# Side-chain swaps in a minibinder against an S4 domain-containing protein

The target is an RNA-binding S4 domain-containing protein from an Acidobacteriota bacterium, possibly a single domain of it.

Target sequence: MRLDLYLKNTRLVKRRSSAKAAVLDGAVLVNGHPGKPGKEVRAGDLLLILEEDGAPVLIRVLREALRPVPKGKEGEFFAVEGGEK

Starting binder sequence: QNLEKKIDDKSAKLYKKLLEELEGIFKEIGKRIRKRIKKRIKKEVKKKEKSSEELDKIIEKAVEERMSKREPRVLQVGLKFALIKLEKIEKELQ

Here is the predicted structure of the unmutated complex.
Amino acid sequence: MRLDLYLKNTRLVKRRSSAKAAVLDGAVLVNGHPGKPGKEVRAGDLLLILEEDGAPVLIRVLREALRPVPKGKEGEFFAVEGGEK
Amino acid sequence: QNLEKKIDDKSAKLYKKLLEELEGIFKEIGKRIRKRIKKRIKKEVKKKEKSSEELDKIIEKAVEERMSKREPRVLQVGLKFALIKLEKIEKELQ
Repeated sequence: MRLDLYLKNTRLVKRRSSAKAAVLDGAVLVNGHPGKPGKEVRAGDLLLILEEDGAPVLIRVLREALRPVPKGKEGEFFAVEGGEK
Repeated sequence: QNLEKKIDDKSAKLYKKLLEELEGIFKEIGKRIRKRIKKRIKKEVKKKEKSSEELDKIIEKAVEERMSKREPRVLQVGLKFALIKLEKIEKELQ
């Protein structure tokens, strides 16, 4: 599925237009490569998402998110990897 | 024998490729994090003062301090990306 839609539906970025802008600004890497809004995202992919202050958030994609993910169900769709203790 | 030399050449090629991938991964991550830290610091500085020649030095010092704090996390992320690339390289050798 599209990277920008995945980021929007998982709420890893607030809105699709915000997710698209973040990707175009270079805030998202997919498997070590700069992301593009239409890039295909699959289960097993590793996303690096940079916050506005440069803080890195590493995400493992577990499932496609074709619809907005219900609150409390985020762990079925992605895992935050390498989180600090 | 020629077989030993071919194995040594393949190993050297793999090692060189791995080093290039690692260097590239860390460079890309660092560049993007540094850019965002700098942008935020510039925004904060704009709120407080007028410009001066010292400003660039203050900004770069602040950027470096924040990069240092993020270094362990950047290393973790870069190594995870490197593992993905290494798997790709191993498939190329099959």

All structures and binding outcomes here are computed predictions, with no affinity measurements behind them.

## Round 1: K85R

With K85R on helix 2, predicted binding is about level with the starting design, which remains the reference. Binder Lys85 hydrogen bonds to and rests against target His33. Arginine keeps the charge but only grazes target Asn31, Gly32 and His33, suggesting that the hydrogen bond contributes little.

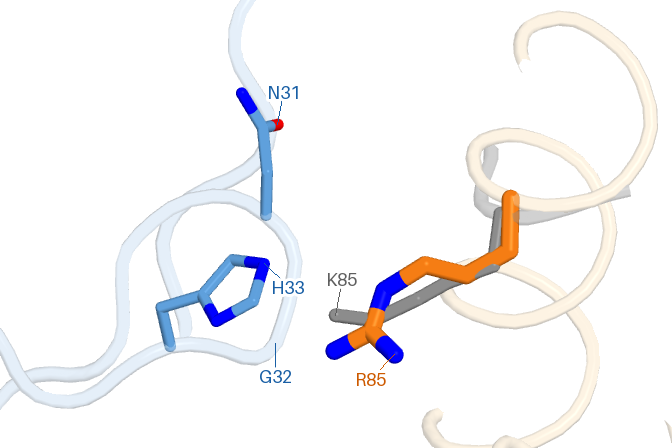
K85R beside target Asn31, Gly32 and His33, with the old side chain gray, the new one orange and target residues blue. Here and below, any dashes link polar atoms that lie close in one sampled model; a bond that most other predictions lack is treated as absent in the text.

## Round 2: I29W, R73S and F81L

These swaps give a poorer predicted binder, with no reliable placement on the target. In the reference, binder Ile29 and Phe81 both meet target Leu48, and binder Arg73 hydrogen bonds to the backbone of target Glu81 and Gly82. Tryptophan may crowd the interface while serine and leucine underfill it, but their effects cannot be separated.

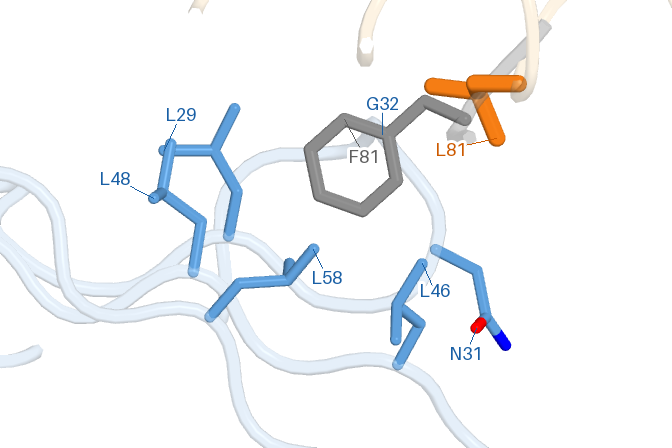
F81L, laid onto the earlier pose, with target Leu29, Asn31, Gly32, Leu46, Leu48 and Leu58.

## Round 3: R70Y, R73H and F81Q

The result is a poorer predicted binder without a dependable pose. Tyrosine cannot reproduce the salt bridge from binder Arg70 to target Asp53, and histidine lacks the reach of Arg73. Glutamine puts a polar amide where binder Phe81 covers target Leu29, Leu46 and Leu48. Any of these could contribute.

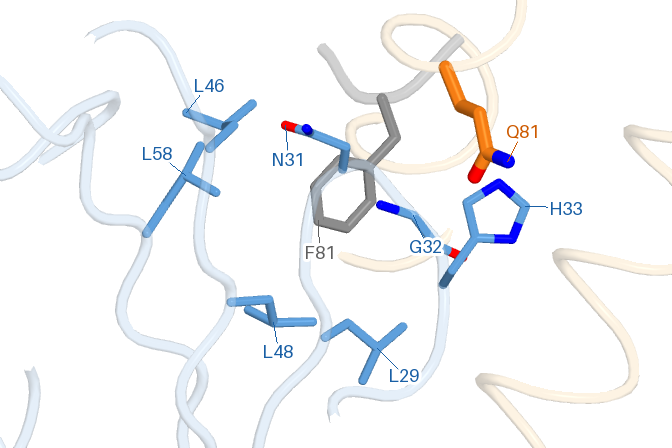
F81Q, laid onto the earlier pose, among target residues including Leu29, Leu46 and Leu48.

## Round 4: K6R, I29L and R70Q

This combination is a poorer predicted binder, and its docking is uncertain. Binder Lys6 has no lasting target contact, which points toward the other swaps. Leucine reshapes the side chain facing target Leu48, and glutamine removes the charge paired with target Asp53.

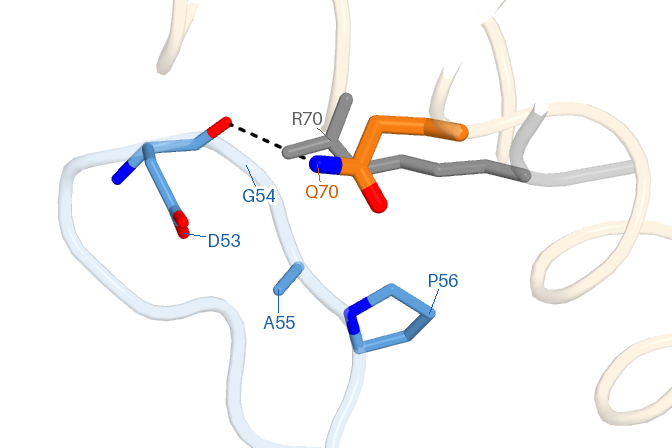
R70Q near target Asp53, Gly54, Ala55 and Pro56.

## Round 5: I29L and R40S

Predicted binding is essentially unchanged, so the reference stays. Both helix 1 swaps loosen contacts: binder Leu29 only brushes target Leu29 and Leu48, and binder Ser40 skims target Glu52 and Asp53. Binder Arg32 loses its hydrogen bond to the target Gly26 backbone, while binder Lys39 gains a possibly compensating salt bridge to target Asp25.

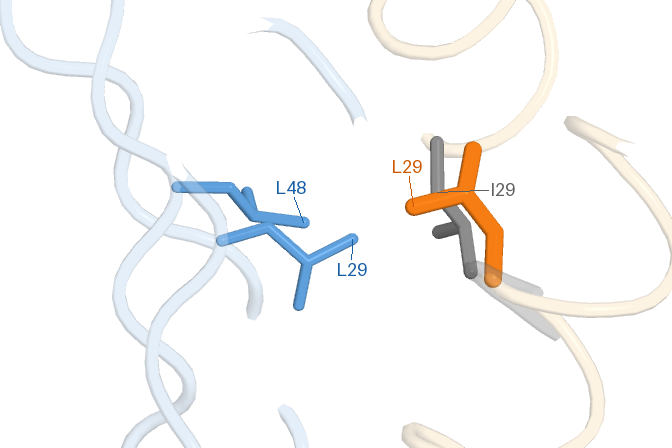
I29L beside target Leu29 and Leu48.

## Round 6: I29V, I37A and R40V

A poorer predicted binder results, with no trustworthy pose. Each swap shortens a helix 1 side chain. Binder Ile29 lies against target Leu48, Arg40 against target Asp53, and Ile37 at the fringe of Asp53. Trimming them together may leave too little contact, and valine is also a weak helix former.

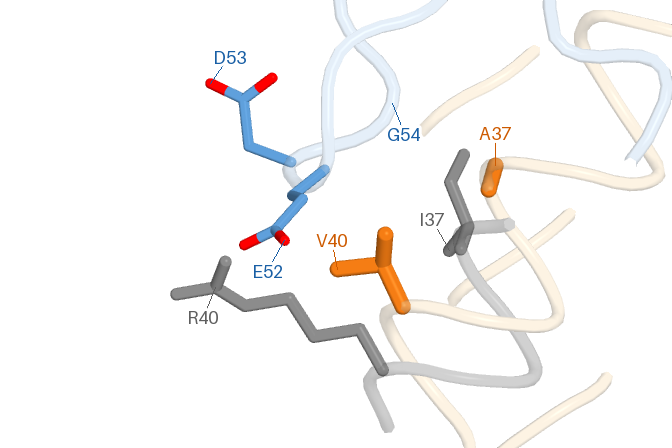
R40V and I37A near target Glu52, Asp53 and Gly54.

## Round 7: I33Q, R73H and I84V

This variant is a poorer predicted binder and finds no settled position. Binder Ile33 sits on target Leu50 and Gly54, a surface probably less suited to polar glutamine. Histidine may miss the backbone that Arg73 reaches, and valine shortens binder Ile84 where it meets target Asn31 and Leu46.

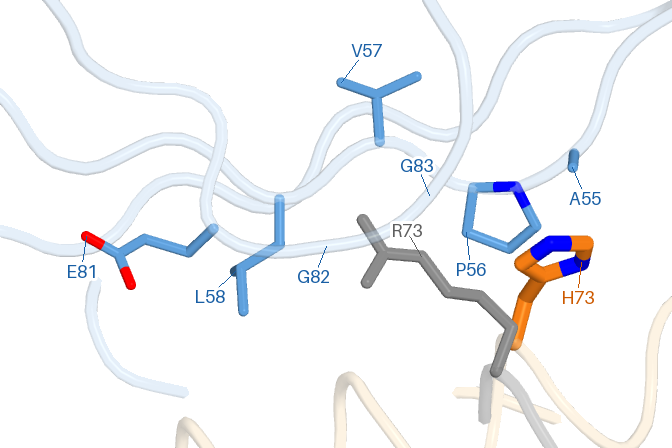
R73H beside target residues including Pro56, Glu81 and Gly82.

## Round 8: R36Q and R70K

The pair makes a poorer predicted binder, with an unresolved pose. Binder Arg36 engages target Asp25 through a salt bridge and a backbone hydrogen bond, and lies along target Ala27, Leu50 and Gly54. Shorter, neutral glutamine is the likelier cause, since lysine keeps the charge facing target Asp53, but neither swap is tested alone.

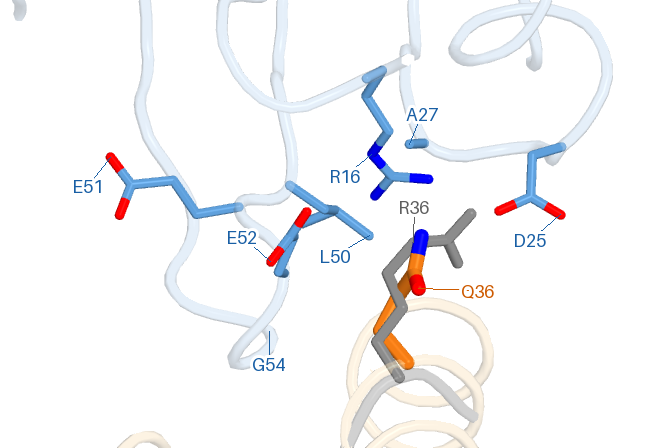
R36Q among target residues including Asp25, Ala27 and Leu50.

## Round 9: R32Y, R36H and R73T

Replacing these arginines yields a poorer predicted binder that cannot be placed with confidence. In the reference, binder Arg32, Arg36 and Arg73 hydrogen bond to the target backbone at Gly26, Asp25 and Glu81/Gly82, respectively. The replacements probably cannot match arginine's flexible reach and hydrogen-bond donors.

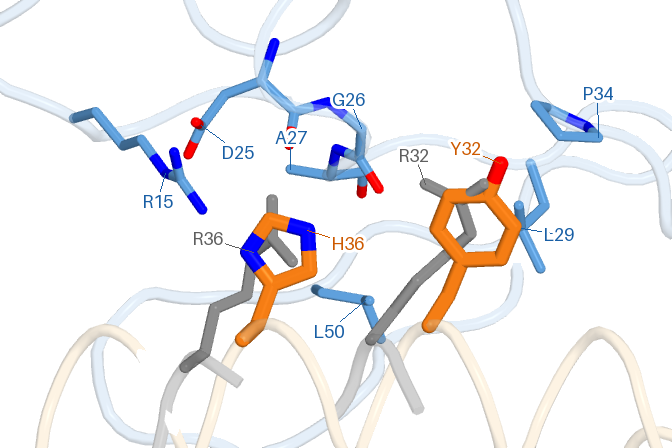
R36H and R32Y near target residues including Asp25, Gly26 and Pro34.

## Round 10: R32K, R73N and F81L

The variant is a poorer predicted binder, with no credible docking. Lysine keeps the charge of binder Arg32 but lacks the guanidinium group, which may matter at target Gly26. Asparagine shortens the side chain lying on target Pro56, and leucine removes the ring of binder Phe81. The individual costs are unknown.

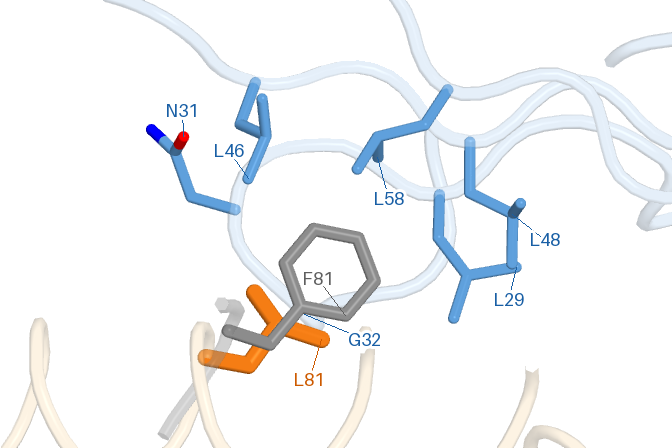
F81L, laid onto the earlier pose, with target residues including Leu46, Leu48 and Leu58.

## Round 11: E28D, R70L and Q76E

These swaps produce a better predicted binder, which becomes the reference. Binder position 70 gives up its salt bridge and backbone hydrogen bond to target Asp53, and leucine settles against target Pro56. Nonpolar contact may be worth more here than an exposed ion pair. Binder Asp28 and Glu76 remain peripheral, though they could share the credit.

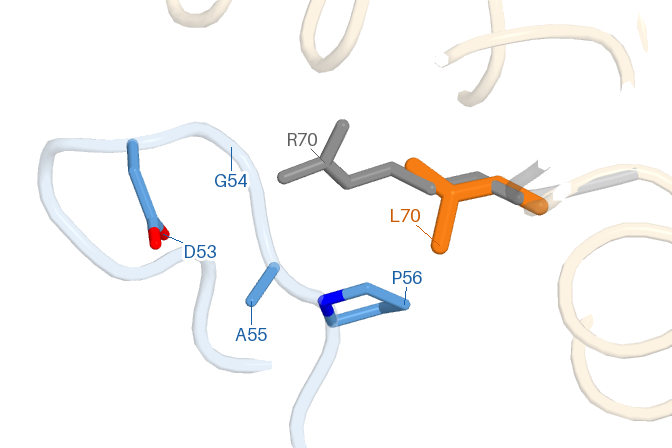
R70L near target Asp53, Gly54, Ala55 and Pro56.

## Round 12: K85M

K85M alone gives a better predicted binder and is carried forward. The hydrogen bond to target His33 disappears, and methionine lightly touches target Leu46. An uncharged chain may suit this leucine's surroundings better than lysine or arginine. Elsewhere, binder Ile25 meets target Gly32, binder Arg36 moves its backbone hydrogen bond from target Asp25 to Glu51, and binder Arg73 loses its bond to target Glu81.

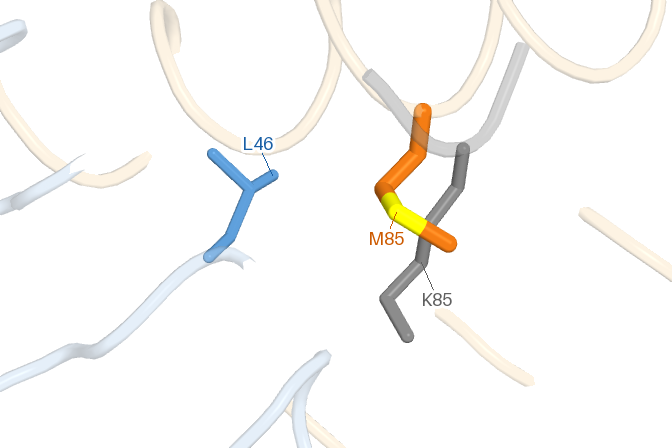
K85M with target Leu46, the old binder laid onto the new pose.

## Round 13: G30D and K88Q

Predicted binding holds roughly steady, and neither swap is kept. Binder position 30 makes no persistent target contact as glycine or aspartate. Binder Lys88 hydrogen bonds to the backbone of target Gly44, which glutamine only grazes, so that bond appears dispensable.

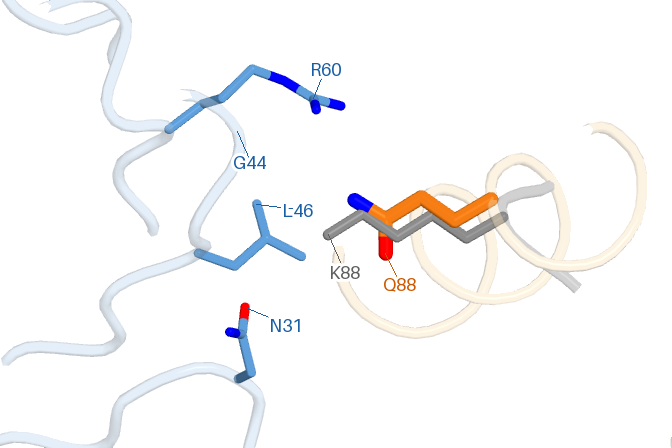
K88Q near target Asn31, Gly44, Leu46 and Arg60.

## Round 14: R32M, L70I and F81E

This set is a far poorer predicted binder, lacking a reliable pose. Glutamate places a charge where binder Phe81 covers target Leu46 and Leu58, plausibly the greatest cost. However, methionine also forfeits the hydrogen bond from binder Arg32 to target Gly26, and isoleucine alters the shape presented to target Gly54 and Ala55.

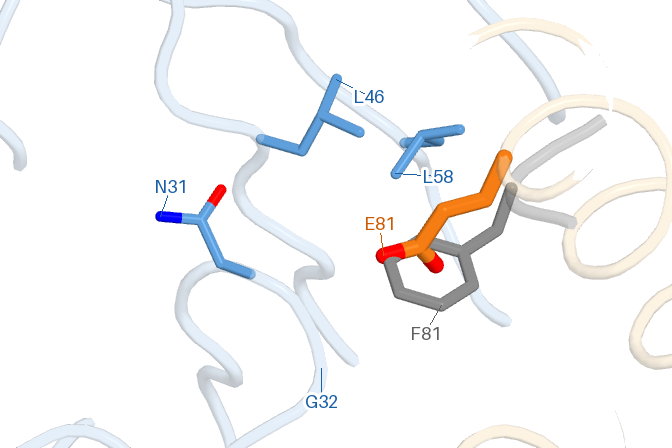
F81E beside target Asn31, Gly32, Leu46 and Leu58.

## Round 15: K31R and K39R

A better predicted binder emerges and takes over as the reference. Binder position 39 keeps its salt bridge to target Asp25, and arginine's broad guanidinium may pair more favorably with the carboxylate. Binder position 31 has no stable target contact either way, and neither swap is isolated.

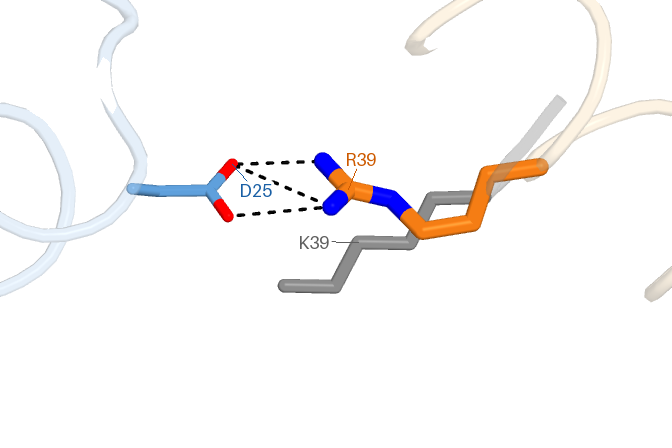
K39R with target Asp25.

## Round 16: I89L

With I89L the design is a better predicted binder, and the swap is retained. Neither residue makes sustained contact with the target, so the contacts do not explain the gain. Leucine's greater helix propensity may help steady helix 2.

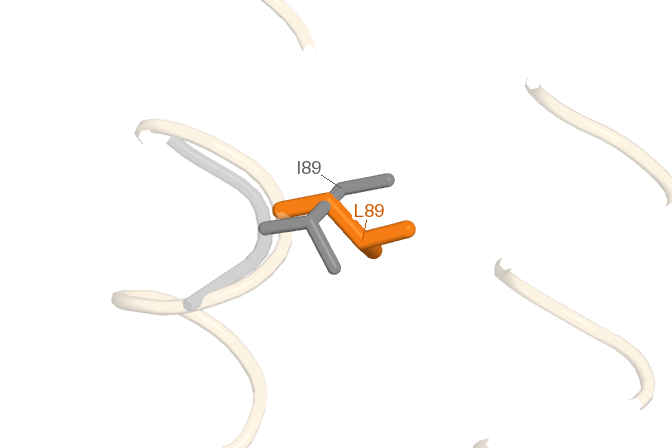
I89L, with no target residue close enough to be drawn.

## Round 17: L55K, K88Q and E92K

Together these make a better predicted binder, the new reference. Binder Gln88 here preserves the hydrogen bond to the target Gly44 backbone, and binder Glu21 gains one to target His33. Binder Lys55 and Lys92 have no regular target contact. Since K88Q brings no gain in round 13, the lysines may help indirectly.

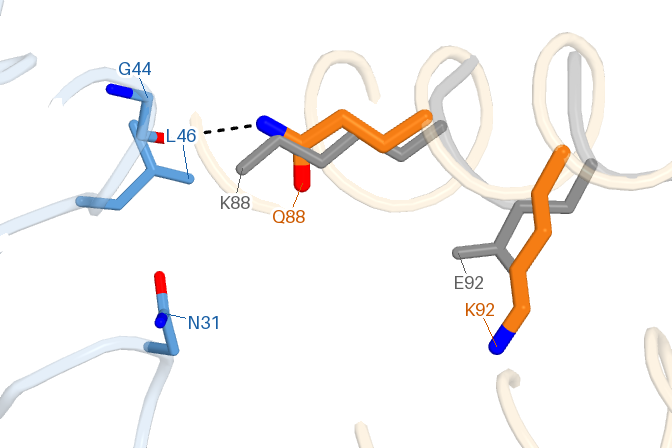
K88Q and E92K with target Asn31, Gly44 and Leu46.

## Round 18: R40S, K80N and M85R

The outcome is a poorer predicted binder, so the reference stands. Binder Ser40 still meets target Asp53, and binder Asn80 rests on target Leu58, which lysine only brushes. Binder position 85 loses its contact with target Leu46, as arginine skims target Asn31 and His33. That fits a preference for methionine, although binder Ile33 and Leu70 also part from target Gly54.

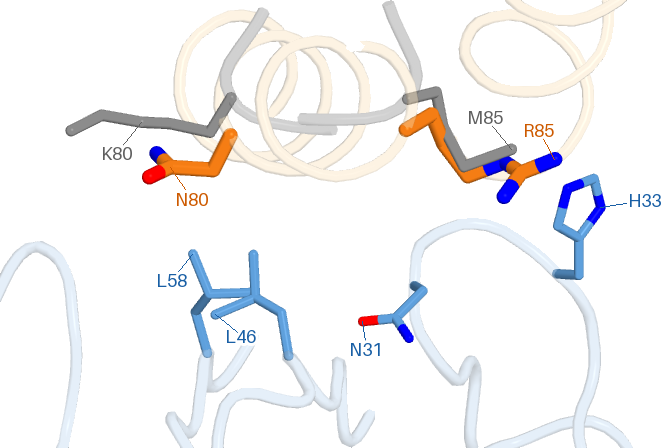
K80N and M85R with target Asn31, His33, Leu46 and Leu58, the old binder laid onto the new pose.

## The final design and what the target favors

The best design comes from round 17. It is a far better predicted binder than the start, has a confidently modelled interface, and carries E28D, K31R, K39R, L55K, R70L, Q76E, K85M, K88Q, I89L and E92K.

Final binder sequence: QNLEKKIDDKSAKLYKKLLEELEGIFKDIGRRIRKRIKRRIKKEVKKKEKSSEEKDKIIEKAVEERMSKLEPRVLEVGLKFALIMLEQLEKKLQ

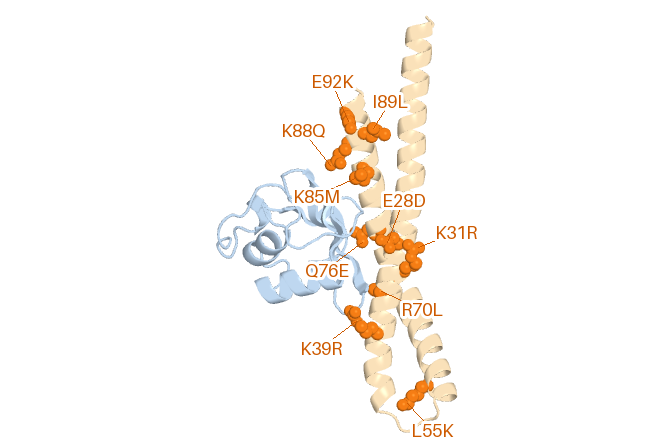
The final complex, with the target pale blue, the binder pale orange and side chains that differ from the start as orange spheres.

The predictions favor nonpolar side chains over the target's strands. Binder Phe81, Ile84 and Met85 cover target Leu46, with Phe81 also reaching Leu58. Binder Ile33, Leu70, Val74 and Val77 gather around target Leu50 and Gly54 to Pro56.

Around this patch, they favor long hydrogen-bond donors. Binder Arg36 and Arg39 pair with target Asp25, while the target backbone accepts bonds from binder Arg32 at Gly26, Arg73 at Pro56 and Glu84, and Gln88 at Gly44. The salt bridge to target Asp53 appears expendable.

The predictions argue against a positive charge at binder position 85, a smaller or polar replacement for Phe81, and the loss of Arg32, Arg36 or Arg73. The warnings about Phe81 and the arginines rest on combined swaps, so the weight of each position remains uncertain.